Fitting a nanobody to a DUF479 domain-containing protein

How does a small binder hold on to a surface that is partly oily and partly charged? On this DUF479 domain-containing protein from Chloroflexota, the site is mostly helical, with aromatic rings and small alanines lying among arginines and glutamates. A nanobody has to cover the nonpolar parts without stranding a charge or an unpaired polar group.

The target sequence: MNWLAHLFLSDDDIEHRIGNIIADWVKGEARAQFSPGIQRGFASHRLIDLYTDAHPVVARSKARIESPFRRYAAILVDVFYDHFLAVDWEHYCKTPLREWTASVYAQLAAHGHRLPEQARAGLQRMADDDWLGSYATLDGIEATLRRMSRRLSRPNHLGEAAPQLTAHYAELRADFHDFFPELQAYARAVRTARSEFIMAVIP

The starting nanobody: QVQLAESGGGLVQPGGSLRLSCSASGGIDRFELVGWYRQAPGKQRELVASIYLGKKEPTNYADSVKGRFTISRDNVEKRVYLEMNNLKPEDTAVYYCNAQKGEDDYWGQGTQVTVSS

Here is the predicted structure of the unmutated complex.
């Protein structure tokens, strides 16, 4: 899953949310310096991604991606699922997407001193340009894929893959709604898991 | 009152096998996350293996038991098992079943596993 889903599945607890969103910047033993609540967020992030990557519905969505974009299928489905979460937001949350994202940006900014500098900078760019809200549009998805393409070290076609979303739109949207309720249930169970379990699943 | 019951512990030689069973009043499948934990004397309780009881059943294992232990669910008997193979003296501990759903969090009384020549 991508940033919108991870933030949404982390509930309102600031430490759990911080851990869930910064897991991409904080690896290995560096995680030990963070509070137990943030460490729960690291575990949730990992387990959500592992669950997603192993799920048969997600495999079905990945199989819809056509050449020459098949090697990006995991990245594309993650981004496309955040698009459907944003587009169909009212099915999952009573607070309008714009109000919800504004509150998340404010919350993360208020706790910026707790974040590693690289993560803080990345989240500030996300907030300044409202990346999470932009996931609701095809232009926003295209911009997201172009940003991800520029971060890759090798020449690639990831930034050209947005047409894969429109080519399979109805099927990918149906797949998302088959999948996401199961992920929500799993994320809730993991979020309240015992400390012994959490400590065992953090690499 | 929910009661968890472990069975299958005992004394075994190194390299041997045991199968632990966890059951709950009303069936183990009323829970979402079930795990086996162990505690050796003077050590902290640690996760051995866990299983999520959804349509998809992700499992997690402690590094020290990967490839030797298998956690599984029996949908007919409504039990969770821990199959323990190639047992080592370091596996000697009291083994506990834990089952969770939301705020519900229950432990069994524990079953002793002793691996000794």
């Amino acid at each position: 899953m991508n940033w919108l889903a991870h933030l949404f599945l982390s509930d309102d607890d600031i430490e759990h949310r911080i851990g869930n969103i910064i897991a991409d910047w904080v690896k290995g033993e560096a995680r030990a310096q963070f509070s137990p609540g943030i460490q729960r967020g690291f575990a949730s992030h990992r387990l959500i991604d592992l669950y997603t990557d192993a799920h048969p519905v997600v495999a079905r969505s990945k199989a819809r991606i056509e050449s020459p974009f098949r090697r990006y299928a995991a990245i594309l489905v993650d981004v496309f699922y955040d698009h459907f979460l944003a587009v169909d937001w009212e099915h999952y949350c009573k607070t309008p997407l714009r109000e919800w994202t504004a509150s998340v940006y404010a919350q993360l900014a208020a706790h910026g001193h707790r974040l590693p500098e690289q993560a803080r900078a990345g989240l500030q760019r996300m907030a300044d340009d409202d990346w999470l809200g932009s996931y609701a549009t095809l232009d926003g998805i295209e911009a997201t894929l172009r940003r991800m393409s520029r971060r890759l070290s090798r020449p690639n076609h990831l930034g050209e893959a947005a047409p894969q979303l429109t080519a399979h739109y109805a099927e990918l949207r149906a797949d998302f709604h088959d999948f996401f309720p199961e992920l929500q249930a799993y994320a809730r169970a993991v979020r309240t898991a015992r400390s012994e379990f959490i400590m065992a699943v953090i690499p | 009152q929910v009661q968890l019951a472990e069975s299958g512990g005992g004394l075994v030689q190194p390299g041997g096998s045991l199968r632990l069973s966890c059951s709950a009043s009303g069936g183990i499948d009323r829970f979402e996350l079930v795990g086996w934990y162990r505690q050796a004397p003077g050590k902290q309780r640690e996760l051995v293996a866990s299983i999520y009881l959804g349509k998809k059943e992700p499992t997690n294992y402690a590094d020290s038991v990967k490839g030797r232990f298998t956690i599984s669910r029996d949908n007919v008997e409504k039990r969770v098992y821990l199959e323990m193979n190639n047992l080592k003296p370091e596996d000697t501990a009291v083994y506990y079943c834990n089952a969770q759903k939301g705020e519900d969090d229950y432990w069994g009384q524990g079953t002793q596993v002793t691996v000794s020549s």

Residues are numbered sequentially along each chain, without an antibody numbering scheme. Every structure and outcome here is a computer prediction, and none comes from a lab measurement. Each mutant is made from the best design so far and compared with it.

Y52Q changes the binder's Tyr52, in CDR2, which rests against the target's Tyr186 and Ala189. Predicted affinity is far lower, and the mutation is dropped. The model finds no reliable placement for the nanobody, so there are no new contacts to read. Glutamine probably cannot replace a broad ring lying across this nonpolar patch.

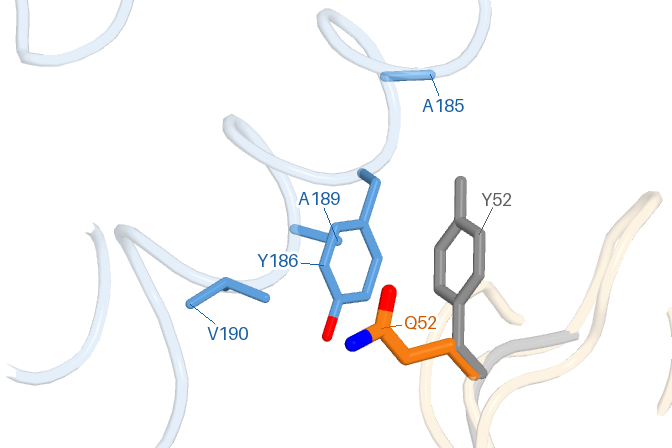
Y52Q overlaid on the earlier pose near the target's Tyr186 and Ala189, with the old side chain gray, the new one orange and target residues blue. Each close-up shows one of several predicted models, with close polar atoms joined by dashes; some don't hold up in repeat predictions, and the text doesn't count them.

Q100M alters CDR3, where Gln100 hydrogen bonds to the backbone of the target's Thr192 and Arg194 and leans on Ala193. This is predicted to be very harmful, and the binding mode becomes uncertain. Methionine is similar in size but has no amide, so the lost hydrogen bonds are the likely cause. Gln100 stays.

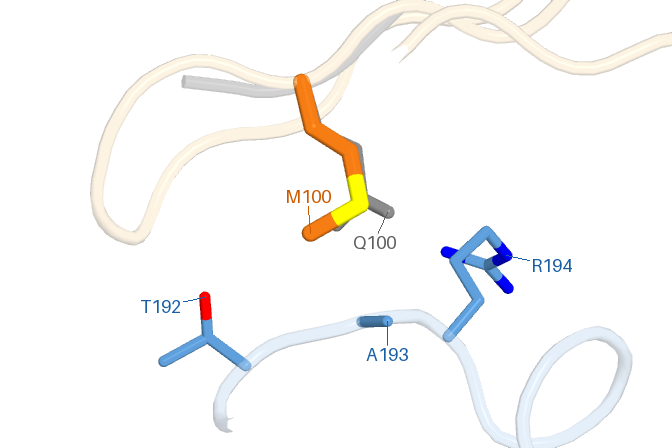
Q100M superimposed on the earlier pose, beside the target's Thr192, Ala193 and Arg194.

Y52D/P58G replaces both Tyr52 and Pro58, a CDR2 residue that sits against the target's Tyr51 and Tyr186. The mutant is a much poorer predicted binder, with no dependable pose, and is set aside. Aspartate brings charge to a nonpolar patch, while glycine removes a side chain and loosens the backbone. Either could be responsible.

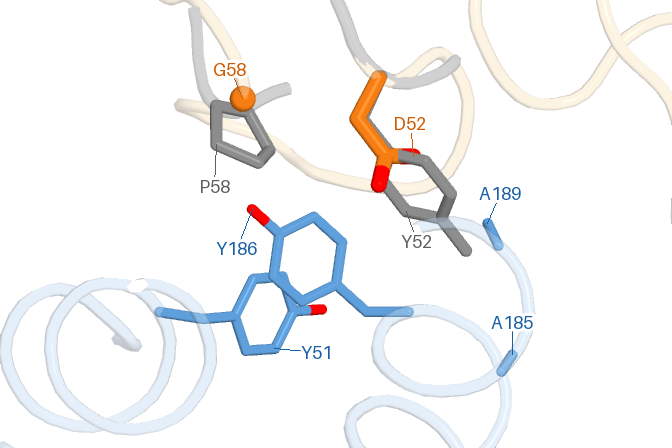
Y52D/P58G overlaid on the earlier pose, with the target's Tyr51, Tyr186 and Ala189.

K55R changes a CDR2 lysine that only grazes the target's Glu182. The modelled interaction gets stronger, making this the best design so far. Arg55 lies against Glu182 and forms a backbone hydrogen bond with the target's Tyr51. The binder's Lys56 also reaches the target's His55, though Gln100 loses its bond to Arg194. A closer fit of CDR2 may explain the gain.

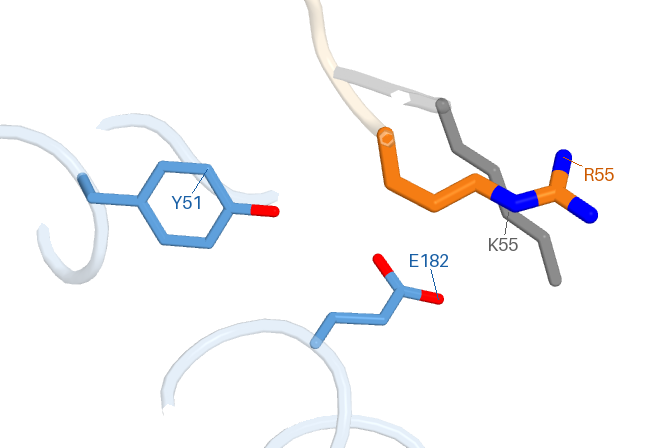
K55R beside the target's Tyr51 and Glu182.

E32Y swaps out the CDR1 glutamate that touches the target's Ala189. It is predicted to destabilize the complex severely, leaving no trustworthy pose, so Glu32 is kept. The ring may be too bulky here, or the negative charge may matter, but the old contact alone does not explain so large a loss.

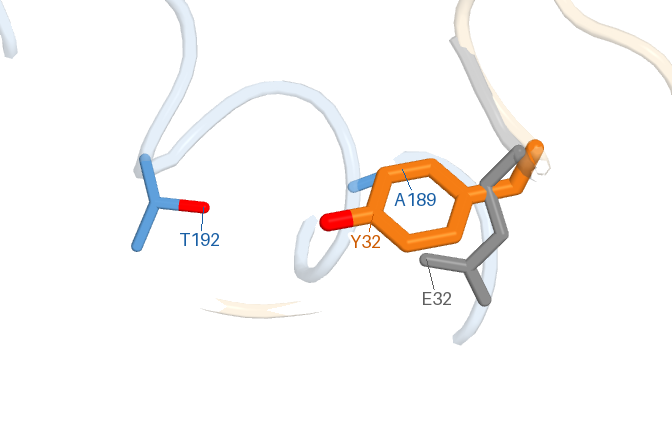
E32Y superimposed on the earlier pose, near the target's Ala189 and Thr192.

R55K/P58V restores lysine in place of Arg55, which contacts the target's Tyr51 and Glu182, and replaces the proline lying against Tyr51 and Tyr186. Predicted affinity is higher, and this becomes the best design so far. Lys55 still touches Glu182, and Val58 meets both tyrosines. The binder's Lys56 picks up the target's Ala54, and Gln100 regains its bond to Arg194, while Glu32 leaves Ala189 and Gly102 loses a backbone bond to Thr192.

This mutant differs from the starting design only by P58V, so valine accounts for the gain over the start. It may preserve the nonpolar contact while letting the backbone settle in a way proline does not.

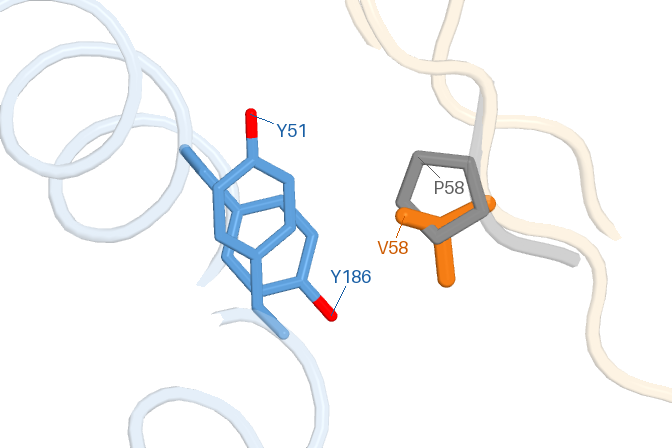
P58V with the target's Tyr51 and Tyr186.

Y52D now appears alone. In the current design, Tyr52 covers the target's Tyr186 and Ala189 and also hydrogen bonds to the Tyr186 backbone. The modelled interaction gets far weaker, no convincing pose emerges, and tyrosine stays. Aspartate can therefore do this damage without a glycine at 58. Together with Y52Q, this suggests that the patch needs the ring's size and nonpolar face.

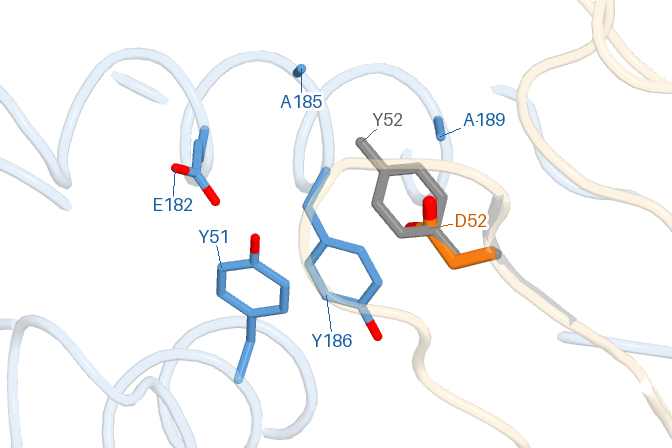
Y52D overlaid on the earlier pose, near the target's Tyr51, Tyr186 and Ala189.

S50G removes a small CDR2 side chain that rests on the target's Phe197. The mutation is predicted to be harmless but brings no clear gain, so it is not kept. Gly50 hardly reaches the ring, and the binder's Asn60 loses it, but Leu33 makes contact with both Phe197 and Ala189. A salt bridge between the binder's Glu32 and the target's Arg188 also disappears. Neighboring residues seem able to make up for the serine.

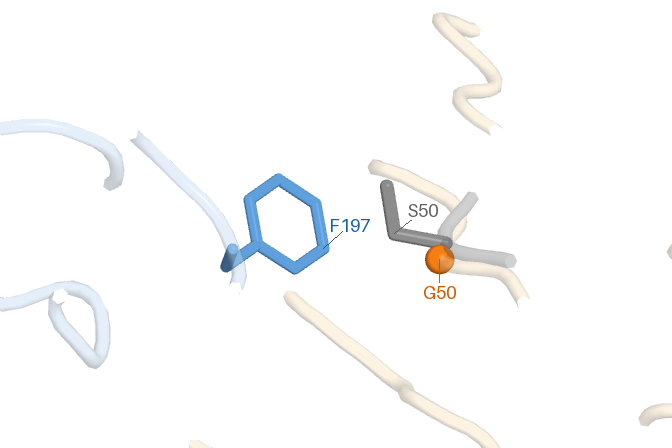
S50G next to the target's Phe197.

D105V replaces the CDR3 aspartate that forms a salt bridge with the target's Arg194. The mutant is a poorer predicted binder and is discarded. Val105 still touches the arginine but cannot balance its charge, which probably explains the loss. The Glu32 salt bridge goes too, as do the contacts of Leu33 with Ala193 and Asn60 with Phe197.

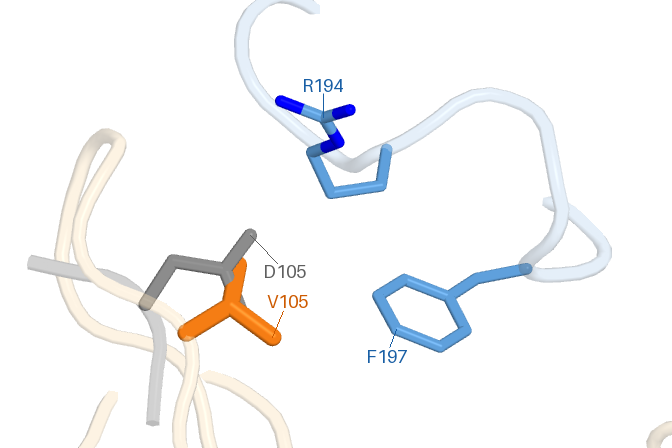
D105V with the target's Arg194 and Phe197.

L33W enlarges the CDR1 leucine that sits on the target's Ala193. Predicted affinity is about the same, and leucine is retained. Trp33 spreads over the target's Ala189, Val190, Ala193, Phe197 and Ile198 and hydrogen bonds to the Ala189 backbone. The binder's Tyr37 gains a hydrogen bond to Glu196, but the salt bridges from Glu32 to Arg188 and from Arg45 to Glu196 are lost. The gains and losses may simply cancel.

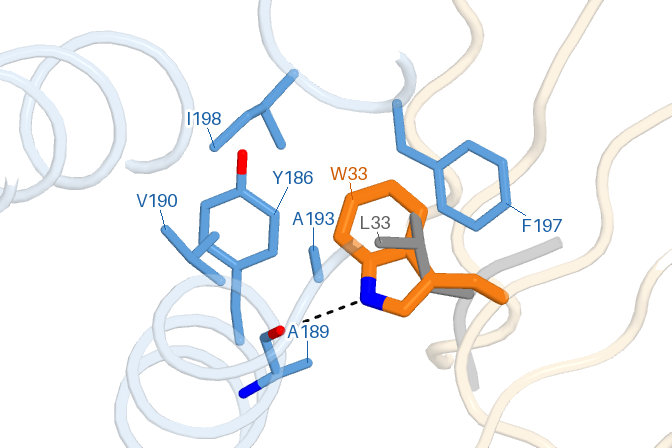
L33W among the target's Ala189, Val190, Ala193, Phe197 and Ile198.

V58F puts a ring where valine meets the target's Tyr51 and Tyr186. The modelled interaction is essentially unchanged, so valine stays. Phe58 keeps both tyrosines and adds the target's Leu50 and Ala54, while the binder's Lys56 loses Ala54 and Asn60 loses Phe197. There seems to be room for a larger nonpolar group, though it partly takes over surface that was already covered.

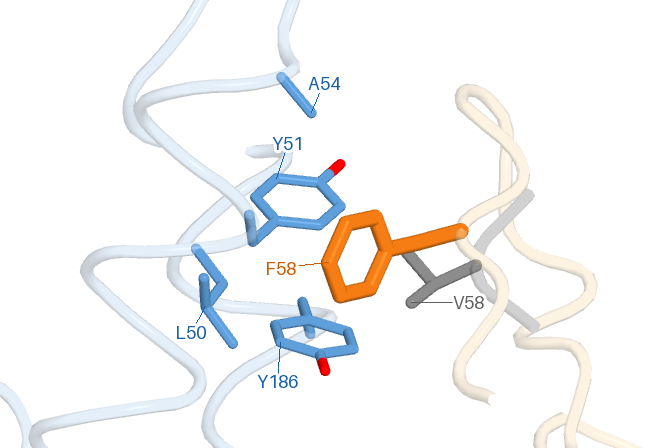
V58F with the target's Leu50, Tyr51, Ala54 and Tyr186.

N98Q/G102Q changes two CDR3 residues, with Asn98 just brushing the target's Arg194 and Gly102 just brushing Thr192. The pair is predicted to be harmless, without improving the design, and is left behind. Gln98 remains at the fringe of Arg194. Gln102 forms a backbone hydrogen bond with Thr192, while Gln100 trades its bond to Thr192 for one to the Ala189 backbone. The loop appears to rearrange its bonds for no net benefit.

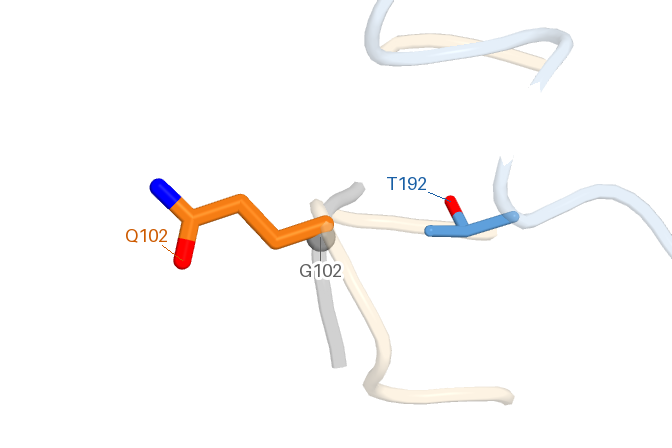
G102Q beside the target's Thr192.

L33M/V58D replaces the leucine on the target's Ala193 and the valine on Tyr51 and Tyr186. Predicted affinity falls sharply, the model cannot settle on a pose, and neither mutation is kept. A charge pressed against the tyrosines is a plausible culprit, particularly as position 33 tolerates tryptophan, but the two mutations cannot be separated here.

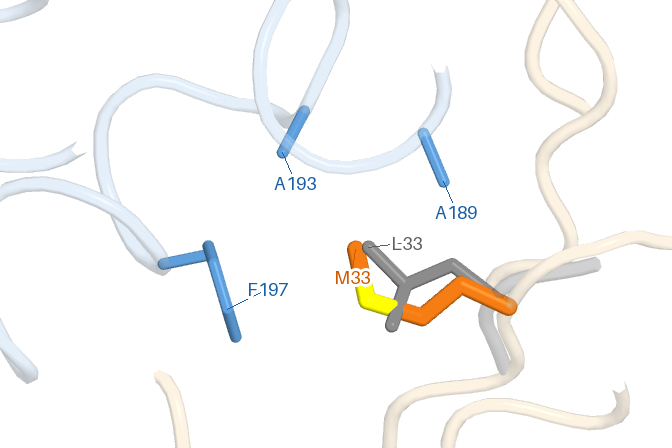
L33M superimposed on the earlier pose, near the target's Ala189, Ala193 and Phe197.

V58N offers the target's Tyr51 and Tyr186 a neutral polar side chain in place of valine. It is predicted to destabilize the complex and is dropped. Asn58 touches both rings and even hydrogen bonds to Tyr186. That bond probably does not repay the cost of taking an amide out of water, since nonpolar valine and phenylalanine both fare better.

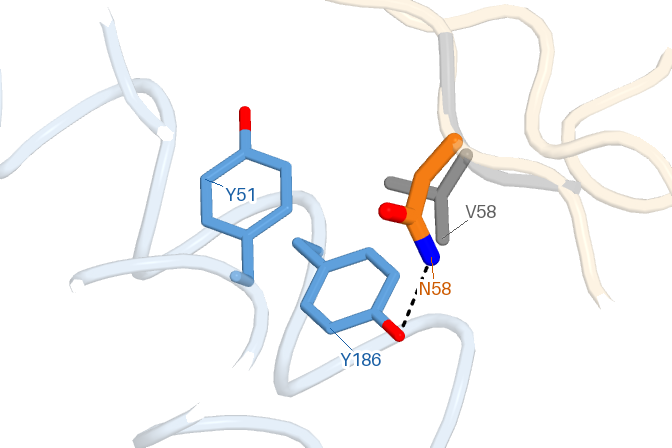
V58N with the target's Tyr51 and Tyr186.

K56F changes the CDR2 lysine that lies along the target's Tyr51, Ala54 and His55. This is predicted to be helpful, and the mutant becomes the best design so far. Phe56 keeps those partners and adds the target's Pro56. The binder's Tyr52 now reaches Tyr51 and Asn98 closes in on Arg194, although Val58 loses Tyr186. A flat ring likely suits this largely nonpolar patch better than a flexible, charged chain.

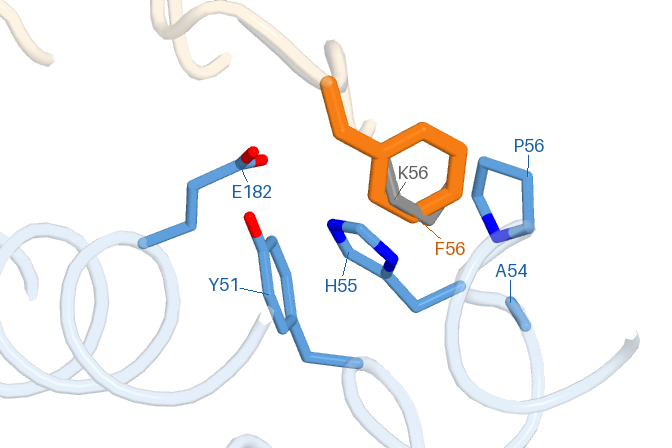
K56F against the target's Tyr51, Ala54, His55 and Pro56.

N98A shortens the CDR3 asparagine that now rests against the target's Arg194. The modelled interaction gets weaker, so Asn98 stays. The nanobody shifts, bringing Ala98 onto the target's Phe197 and Leu33 onto Phe197, Ala200 and Val201. The binder's Tyr37 loses Arg194, and its Leu47 loses Phe197. An amide at 98 may help hold the nanobody in register, which would also fit the tolerance of glutamine in N98Q/G102Q.

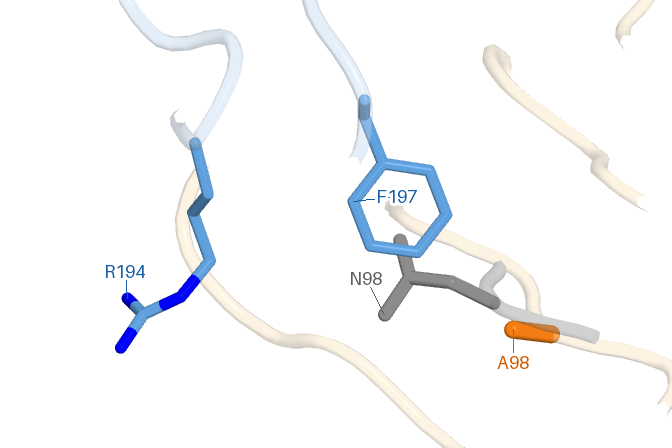
N98A with the target's Arg194 and Phe197.

The best design overall carries K56F/P58V. It is a far better predicted binder than the start, and its interface is modelled with confidence.

The final nanobody: QVQLAESGGGLVQPGGSLRLSCSASGGIDRFELVGWYRQAPGKQRELVASIYLGKFEVTNYADSVKGRFTISRDNVEKRVYLEMNNLKPEDTAVYYCNAQKGEDDYWGQGTQVTVSS

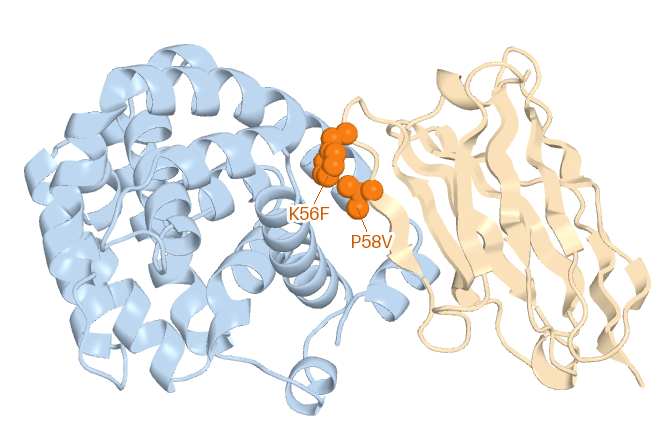
The final complex, with the target pale blue, the binder pale orange and the side chains that differ from the start as orange spheres.

Against this target, the predictions favor a nonpolar CDR2 face. That means tyrosine at binder position 52 over the target's Tyr186 and Ala189, phenylalanine at 56 over the stretch from Tyr51 to Pro56, and valine or phenylalanine at 58 beside Tyr51. Around the target's Thr192 and Arg194, they favor polar partners from CDR3: Gln100 for backbone hydrogen bonds, Asp105 for the salt bridge and an amide at 98. The framework's Tyr37, Arg45, Leu47, Asn60 and Trp107 cover the region from the target's Arg194 to Val201, though their importance is untested.

There is some freedom at binder positions 33, 50 and 55, but extra contacts do not reliably raise predicted affinity. The changes to avoid are smaller polar or acidic residues at 52, polar residues at 58, tyrosine in place of Glu32, and nonpolar replacements for Asn98, Gln100 or Asp105.